Editing a minibinder against a Spirosoma REase AHJR-like domain

The target is an REase AHJR-like domain-containing protein from Spirosoma.

Target sequence: MEIRQQYLQRYLHDIAIDQLVADYQTKGYLVAKEEKIGNHKADLVARKGDEVIVVEVKTGRMTPKKREQIVALGDYVRSHDNYKFMVVVALPPKRKKIDVPNIDHLLFDYLVHRASMPDELNRLSSNTRITGVEEATIDELTVSEENSIMAKGSGVVEVELQHGSGNDKTTITDAFPLTFDVVLKYNEHQELFLANAKSIEIDTASFYE

Starting binder: NDDDDDDDEFMTKEDLEDLLSILLALGGQTLAIFDGDTKLFEGIVASFTASDNVIEITFDLGDKLVTVRIYPPDLADN

Co-folded model of the target and the binder:
């Protein structure tokens, strides 16, 4: 069975619109789909008091005609002080990698300084040391109204494992997958820090194979 | 739909770069990104840079700037 991509594009477009409708209604906006605004038609318009949010959802290629339409609508919106323009990109449900620069370092600092050694790492050797976090990628990133950044994703924790006793101690290196769900904030110096780890899970299964 | 000539293709990396350029020319408008039915991010676009297989977008959150990296679905199977 073959599904035409324009049907999938319409489905994703409509899902994004319906999610935004629910979100704006929860925030007290009056929401209209397929609304005329000036000489243009917007996918969604949300109104609350004097505030007007004009939304366009894009799923496909950017043709010259589509570019012109976006520019014209955007110009119309910015000519009005109380109007805001929002473009939504609705991608197919493949994993897209998004990233916050230095997330590797933030995870490393948290694991070394604020959390006790995770039990799954601690039991691997007589003296386990975390040496880094690498390849961290973010699967979900949300910015809240409290200037908190919620980030979920995966990466790799690097360790040194000490085995043996006395004069026969050996040190080896190993690496394990991690997944994370964390809250980032900015400090007074505009530097990101990891404020809270809802979870950091480390998969040590490969050690026992 | 007038888009039949575009043959059902989803937005490419180059299309997203084009859209980001348009948003910047309009004065840093809001961009939201959905992965299927899940909103991944929403913010005012302040700037972006692009390289072979990544787009870095800097968002203005009012009193701070946040930069994220997006690895769009390029045809990089080759």
């Amino acid at each position: 069975m073959e599904i035409r991509q324009q049907y999938l594009q319409r489905y994703l477009h409509d899902i994004a619109i319906d999610q935004l409708v629910a979100d704006y209604q929860t925030k007290g906006y009056l929401v209209a789909k397929e609304e005329k605004i000036g000489n243009h038609k917007a996918d969604l318009v949300a109104r609350k008091g004097d505030e007007v949010i004009v939304v366009e959802v894009k799923t496909g290629r950017m043709t010259p005609k589509k570019r012109e339409q976006i520019v014209a609508l955007g110009d119309y919106v910015r000519s009005h002080d109380n109007y805001k323009f929002m473009v939504v990109v609705a991608l197919p449900p493949k994993r897209k990698k998004i990233d916050v620069p230095n997330i590797d370092h933030l995870l490393f600092d948290y694991l070394v300084h604020r959390a006790s050694m995770p039990d799954e790492l601690n039991r691997l050797s007589s003296n386990t040391r975390i040496t880094g976090v690498e390849e961290a990628t973010i699967d979900e990133l949300t910015v809240s109204e409290e200037n908190s950044i919620m980030a979920k994703g995966s990466g790799v924790v690097e360790v040194e494992l000490q085995h043996g006793s006395g004069n026969d101690k050996t040190t080896i290196t190993d690496a394990f997958p991690l997944t994370f769900d964390v809250v980032l904030k900015y400090n007074e110096h505009q530097e990101l820090f990891l404020a809270n780890a809802k979870s950091i899970e480390i998969d040590t299964a490969s050690f026992y194979e | 739909n007038d888009d039949d000539d575009d043959d059902d293709e989803f937005m490419t990396k180059e299309d997203l770069e084009d859209l980001l350029s348009i948003l910047l020319a309009l004065g840093g408008q809001t961009l939201a990104i959905f992965d299927g039915d899940t909103k991944l991010f929403e913010g005012i676009v302040a700037s972006f840079t692009a390289s072979d297989n990544v787009i870095e977008i800097t968002f203005d959150l009012g009193d701070k700037l946040v930069t994220v990296r997006i690895y769009p679905p390029d045809l990089a199977d080759n």

All structures and outcomes here come from computation, and none has been measured.

The first candidate makes two edits to the starting binder. With D15L and Q29L, predicted binding weakens sharply. Binder D15, in the first helix, forms a salt bridge with target R61 and a hydrogen bond to the backbone of M62, neither of which a leucine side chain can make. Binder Q29, in a loop, rests against target F85. The candidate yields no reliable bound structure, so its contacts cannot show which edit is responsible. The starting binder remains the running best.

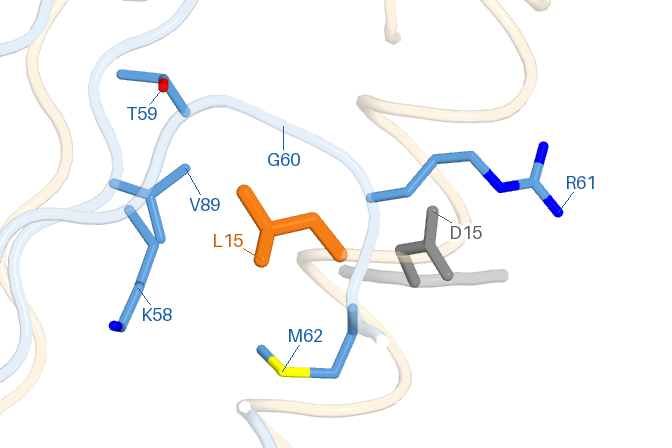
D15L is shown with target K58, R61 and M62, with the old side chain in gray, the new one in orange and target residues in blue. The close-ups each come from a single predicted structure, whose polar contacts are dashed; some don't hold up in repeat predictions, and the text doesn't count them.

Applied to the running best, D35M, L40F and P73D favor binding in the prediction. In the binder's first strand, M35 trades the aspartate's contact with target P93 for L91, K96 and I98. In the second strand, F40 keeps target I98, adds D139 and L141, and pairs with the backbone of L141. Loop residue D73 gains a salt bridge to target K97. Better nonpolar packing and charge pairing may both contribute. All three edits are carried forward.

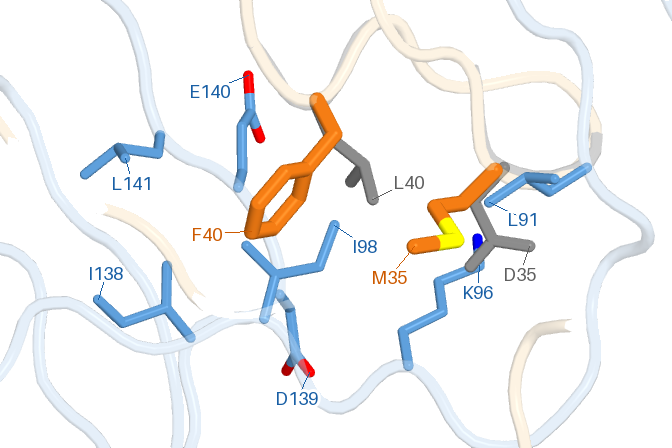
L40F and D35M are shown with target L91, K96, I98 and L141.

Next to the running best, the F10G, D15L and T30L variant is predicted to bind far worse. Glycine gives up the binder loop's packing against target Q5, L8, Q9, L12 and P92. Binder L15 touches target K58, T59 and M62 but lacks the R61 salt bridge, while L30 keeps its strand pairing. D15L has now appeared in two large setbacks, which casts suspicion on it without isolating it.

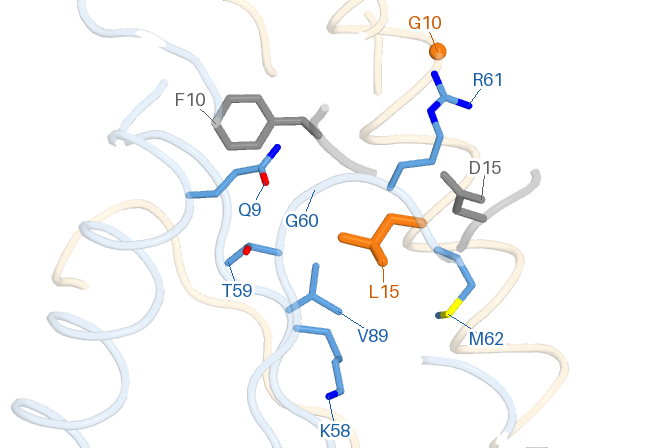
D15L and F10G are shown with target Q9, K58, T59, R61 and M62.

With F10Y, T67W and D74E, the binder is expected to hold the target less firmly. Binder Y10 loses target L12, and its hydroxyl may suit that partly nonpolar surface poorly. W67, in the fourth strand, touches target P101 just as threonine does. Loop residue E74 only grazes the target where aspartate packs against K96. Any of these could contribute, and none is kept.

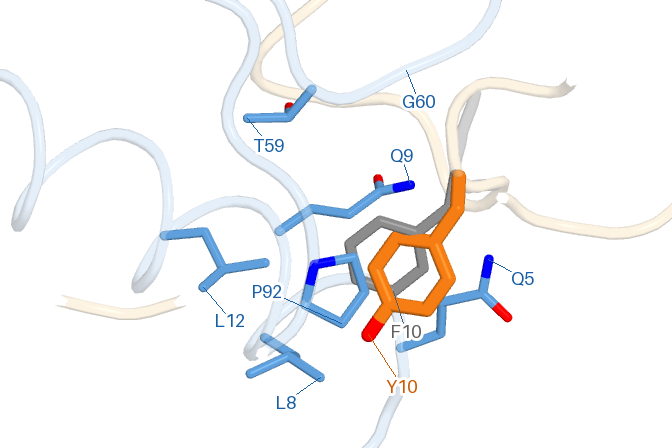
F10Y is shown with target Q5, L8, Q9, L12 and P92.

For F34I and R69H, predicted affinity is retained from the running best. In the binder's first strand, I34 loses target Q19, L20 and A90 but keeps A16, V88 and the backbone hydrogen bonds to V89 and L91. In the fourth strand, H69 lets go of target D99 and P101. The preserved backbone pairing may matter more than the lost contacts. The running best is unchanged.

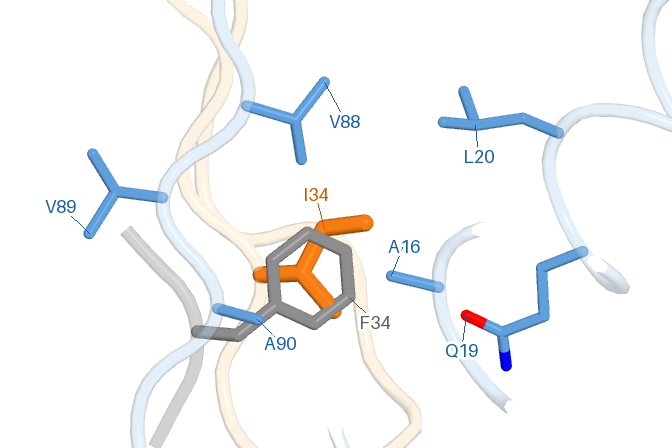
F34I is shown with target A16, Q19, L20 and V88.

With K64I, predicted binding holds steady. This residue in the binder's fourth strand exchanges target Y186 for I138 and D139, suggesting that neither contact is decisive. Binder D4 also loses its links to target K58 and K66 at no evident cost. The edit is not adopted.

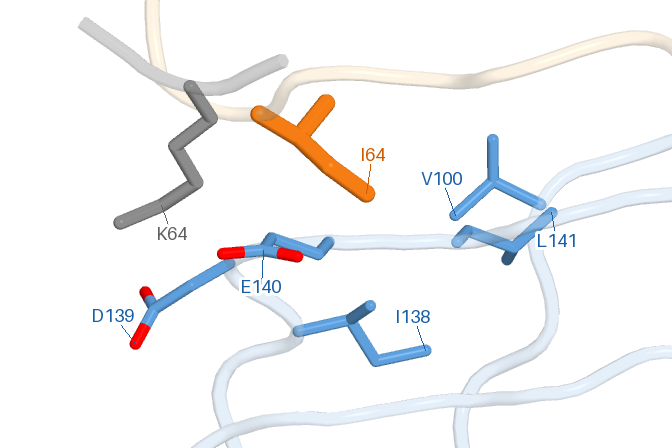
K64I is shown with target I138 and D139, with the old binder laid onto the new pose.

Applied to the running best, T30D is computed to be binding-neutral. Either residue, in the binder's first strand, touches target M86 and hydrogen-bonds to the backbone of F85 and V87. Because those bonds use main-chain atoms, they can plausibly survive a change of side chain. T30 stays.

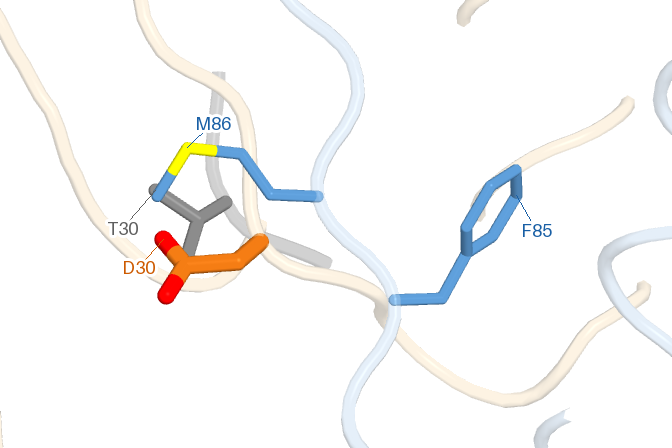
T30D is shown with target F85 and M86.

Next to the running best, the A32F and G36V variant binds far worse in the model. Binder F32 keeps its strand pairing with target V87 and V89 and adds packing on L20, M86 and V88, but neighboring binder F34 loses L20. In the following loop, V36 touches target L12 and forfeits glycine's backbone bond to L91. Crowding by the ring or the loss of glycine's backbone freedom could explain the drop. Both edits are discarded.

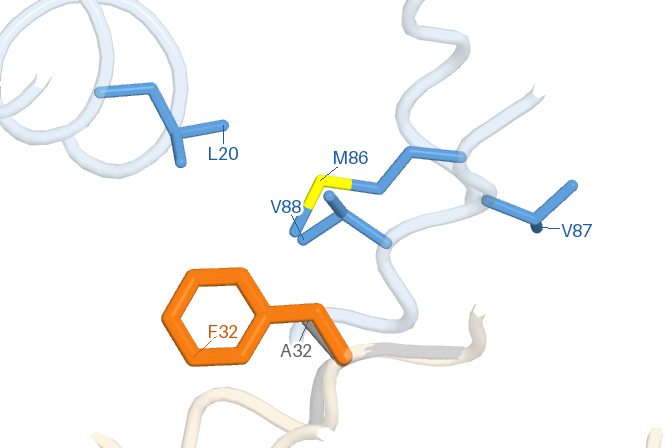
A32F is shown with target L20, M86, V87 and V88.

With M35Q, the binder is predicted to hold the target about as firmly. Glutamine keeps target L91, replaces K96 and I98 with K94, and hydrogen-bonds to the backbone of P92. This end of the binder's first strand apparently accepts a long side chain whether it is polar or not. M35 remains in the running best.

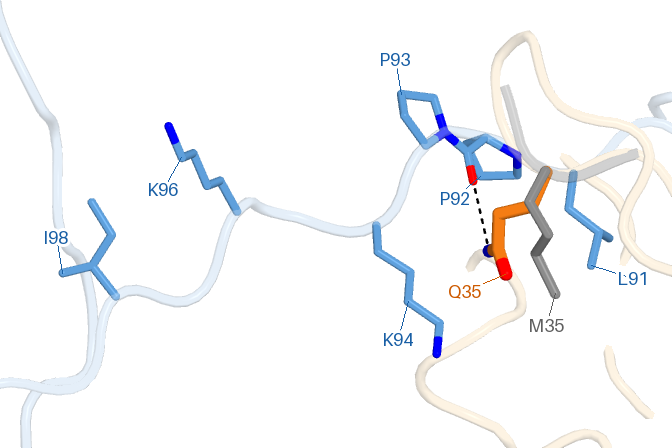
M35Q is shown with target L91, P92, K94, K96 and I98.

For F10L, predicted affinity improves over the running best. The leucine in the binder's opening loop retains target L8 and Q9 but gives up Q5, L12 and P92, while binder L31 gains target V89. Since this is a lone edit, it earns the credit, although the contacts do not fully explain the gain. A smaller side chain that is still hydrophobic may let the binder settle better. F10L is carried forward.

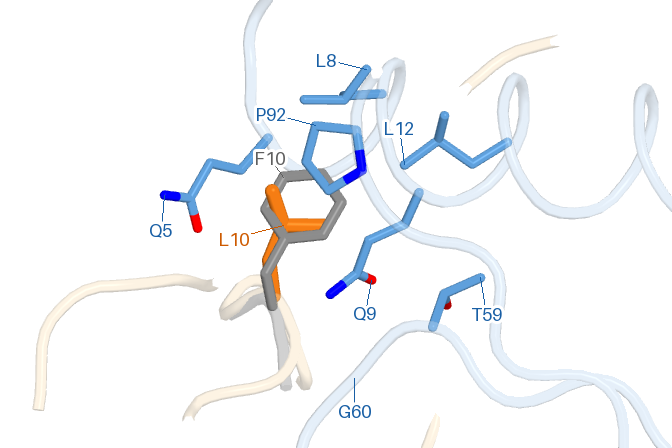
F10L is shown with target Q5, L8, Q9, L12 and P92.

With Q29T and D74Y, modelled binding weakens. Binder T29 keeps the contact with target F85. Binder D74 forms a salt bridge with target K94 in the running best, whereas the uncharged tyrosine merely brushes L91 and P92. The bridge between binder K39 and target D23 also disappears. Lost charge pairing is a plausible cause, and neither edit is kept.

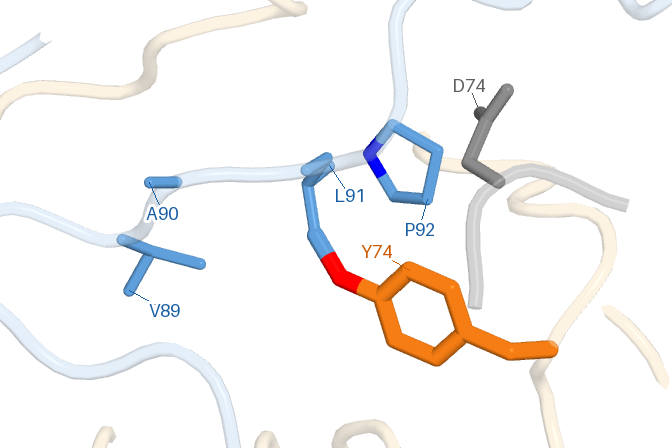
D74Y is shown with target L91 and P92, with the old binder laid onto the new pose.

Applied to the running best, L10Q and L23R strongly disfavor predicted binding. Binder Q10 makes only glancing contacts in place of leucine's packing, and neighboring M11 loses its backbone bond to target T59. In the binder's first helix, R23 reaches the backbone of target F85 but brings a charge against nonpolar V87. Both edits remove a hydrophobic anchor, so either could be costly. Both leucines stay.

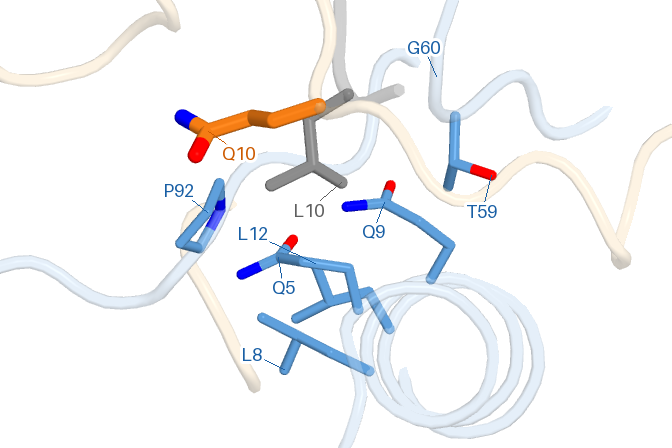
L10Q is shown with target Q5, L8, Q9, L12 and P92.

Next to the running best, the D18E and D74N variant is expected to bind worse. In the binder's first helix, E18 preserves the salt bridge to target R67 but loses packing on it and on M62. Binder N74 is shaped like aspartate but uncharged, and it loses the bridge to target K94. All three replacements of D74 so far accompany setbacks, always alongside other edits. Since glutamate is among them, length may matter as well as charge. The running best stands.

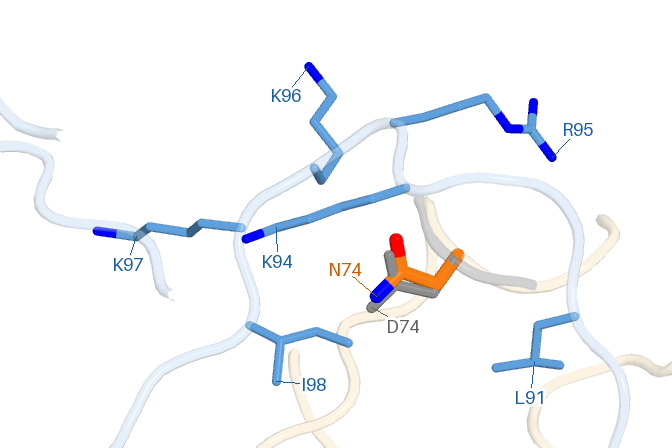
D74N is shown with target L91, K94, K96 and K97, with the old binder laid onto the new pose.

With D4S and D7N, the binder holds the target about as firmly in the prediction. Both sit in the binder's acidic opening stretch, where D4 hardly reaches target K66 and serine makes no lasting contact. N7 exchanges a K66 salt bridge and a hydrogen bond to the R61 backbone for a backbone hydrogen bond to target Q9. These charges seem dispensable, perhaps because the stretch is flexible. Neither edit is adopted.

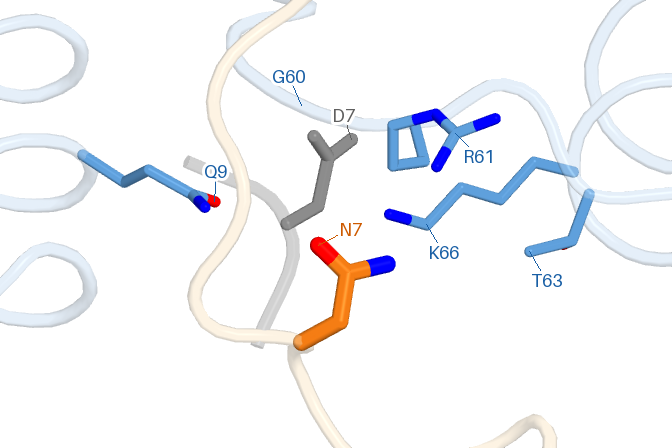
D7N is shown with target Q9, R61 and K66.

For Q29T and L75F, computed affinity improves over the running best. Both binder loop positions keep their partners, target F85 for T29 and target L91 for F75. Binder T30 regains a backbone bond to F85, though it also does so in the weaker Q29T and D74Y candidate. The larger ring may cover L91 better, but neither edit is tested alone and the contacts leave the reason open. Both are carried forward.

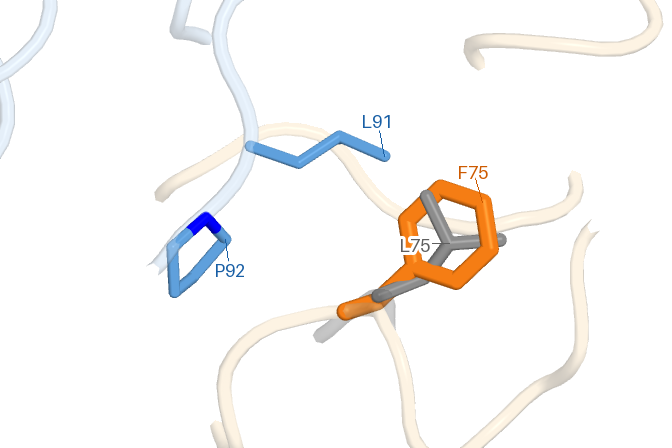
L75F is shown with target L91 and P92, with the old binder laid onto the new pose.

With K64R, predicted binding is essentially unchanged. In this pose, neither lysine nor arginine in the binder's fourth strand keeps a stable contact with the target, which fits the earlier indifference to isoleucine. K64 stays.

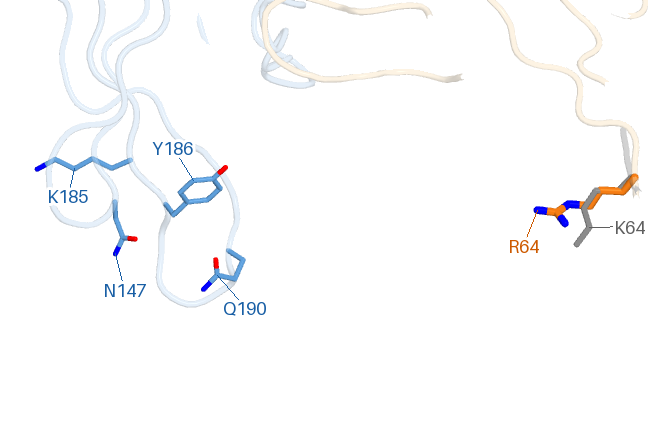
K64R is shown with target N147, K185, Y186 and Q190.

The best design overall carries F10L, Q29T, D35M, L40F, P73D and L75F. It is predicted to bind far better than the starting binder, and its interface is modelled with confidence.

Final binder: NDDDDDDDELMTKEDLEDLLSILLALGGTTLAIFMGDTKFFEGIVASFTASDNVIEITFDLGDKLVTVRIYPDDFADN

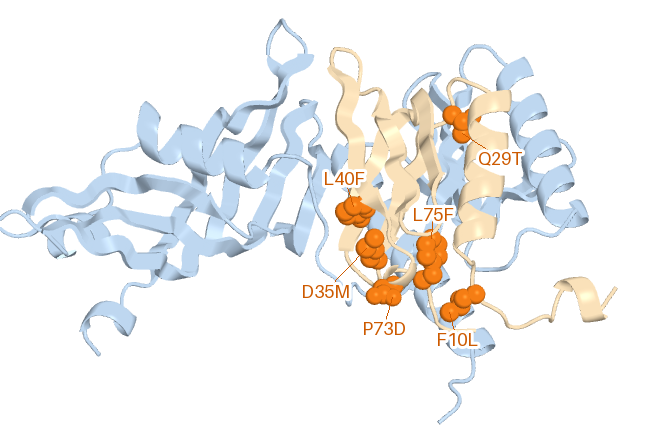
The final complex is shown with the target in pale blue, the binder in pale orange and the side chains that differ from the start as orange spheres.

Against this target, the predictions favor a binder that pairs its backbone, from positions 30 to 36, with target F85, V87, V89 and L91. Some side chains along this stretch can vary: position 30 accepts threonine or aspartate, 34 phenylalanine or isoleucine, and 35 methionine or glutamine. The small A32 and G36 are best kept, since enlarging them together brings a large predicted loss.

Around that strand, the predictions favor hydrophobic packing. The clearest case is leucine at binder position 10, against target Q5, L8 and Q9. Glycine, tyrosine and glutamine there appear only in weaker candidates, each with other edits. Binder L19, L23 and L26 cover target V87 and F85, and a charge at 23 looks risky. M35 and F75 lie against target L91. F40 and D73 arrive in an improved candidate but make no steady contact in the final model, so their roles are uncertain.

The predictions also favor keeping aspartate at binder 15, facing target R61, and at 74, facing target K94, although neither is tested alone. Binder D18 and K39 add salt bridges to target R67 and D23, while positions 4, 7, 64 and 69 appear to matter little. The edits to avoid are those that break the strand pairing, strip a hydrophobic anchor or remove the aspartates facing R61 and K94, even when they add contacts elsewhere.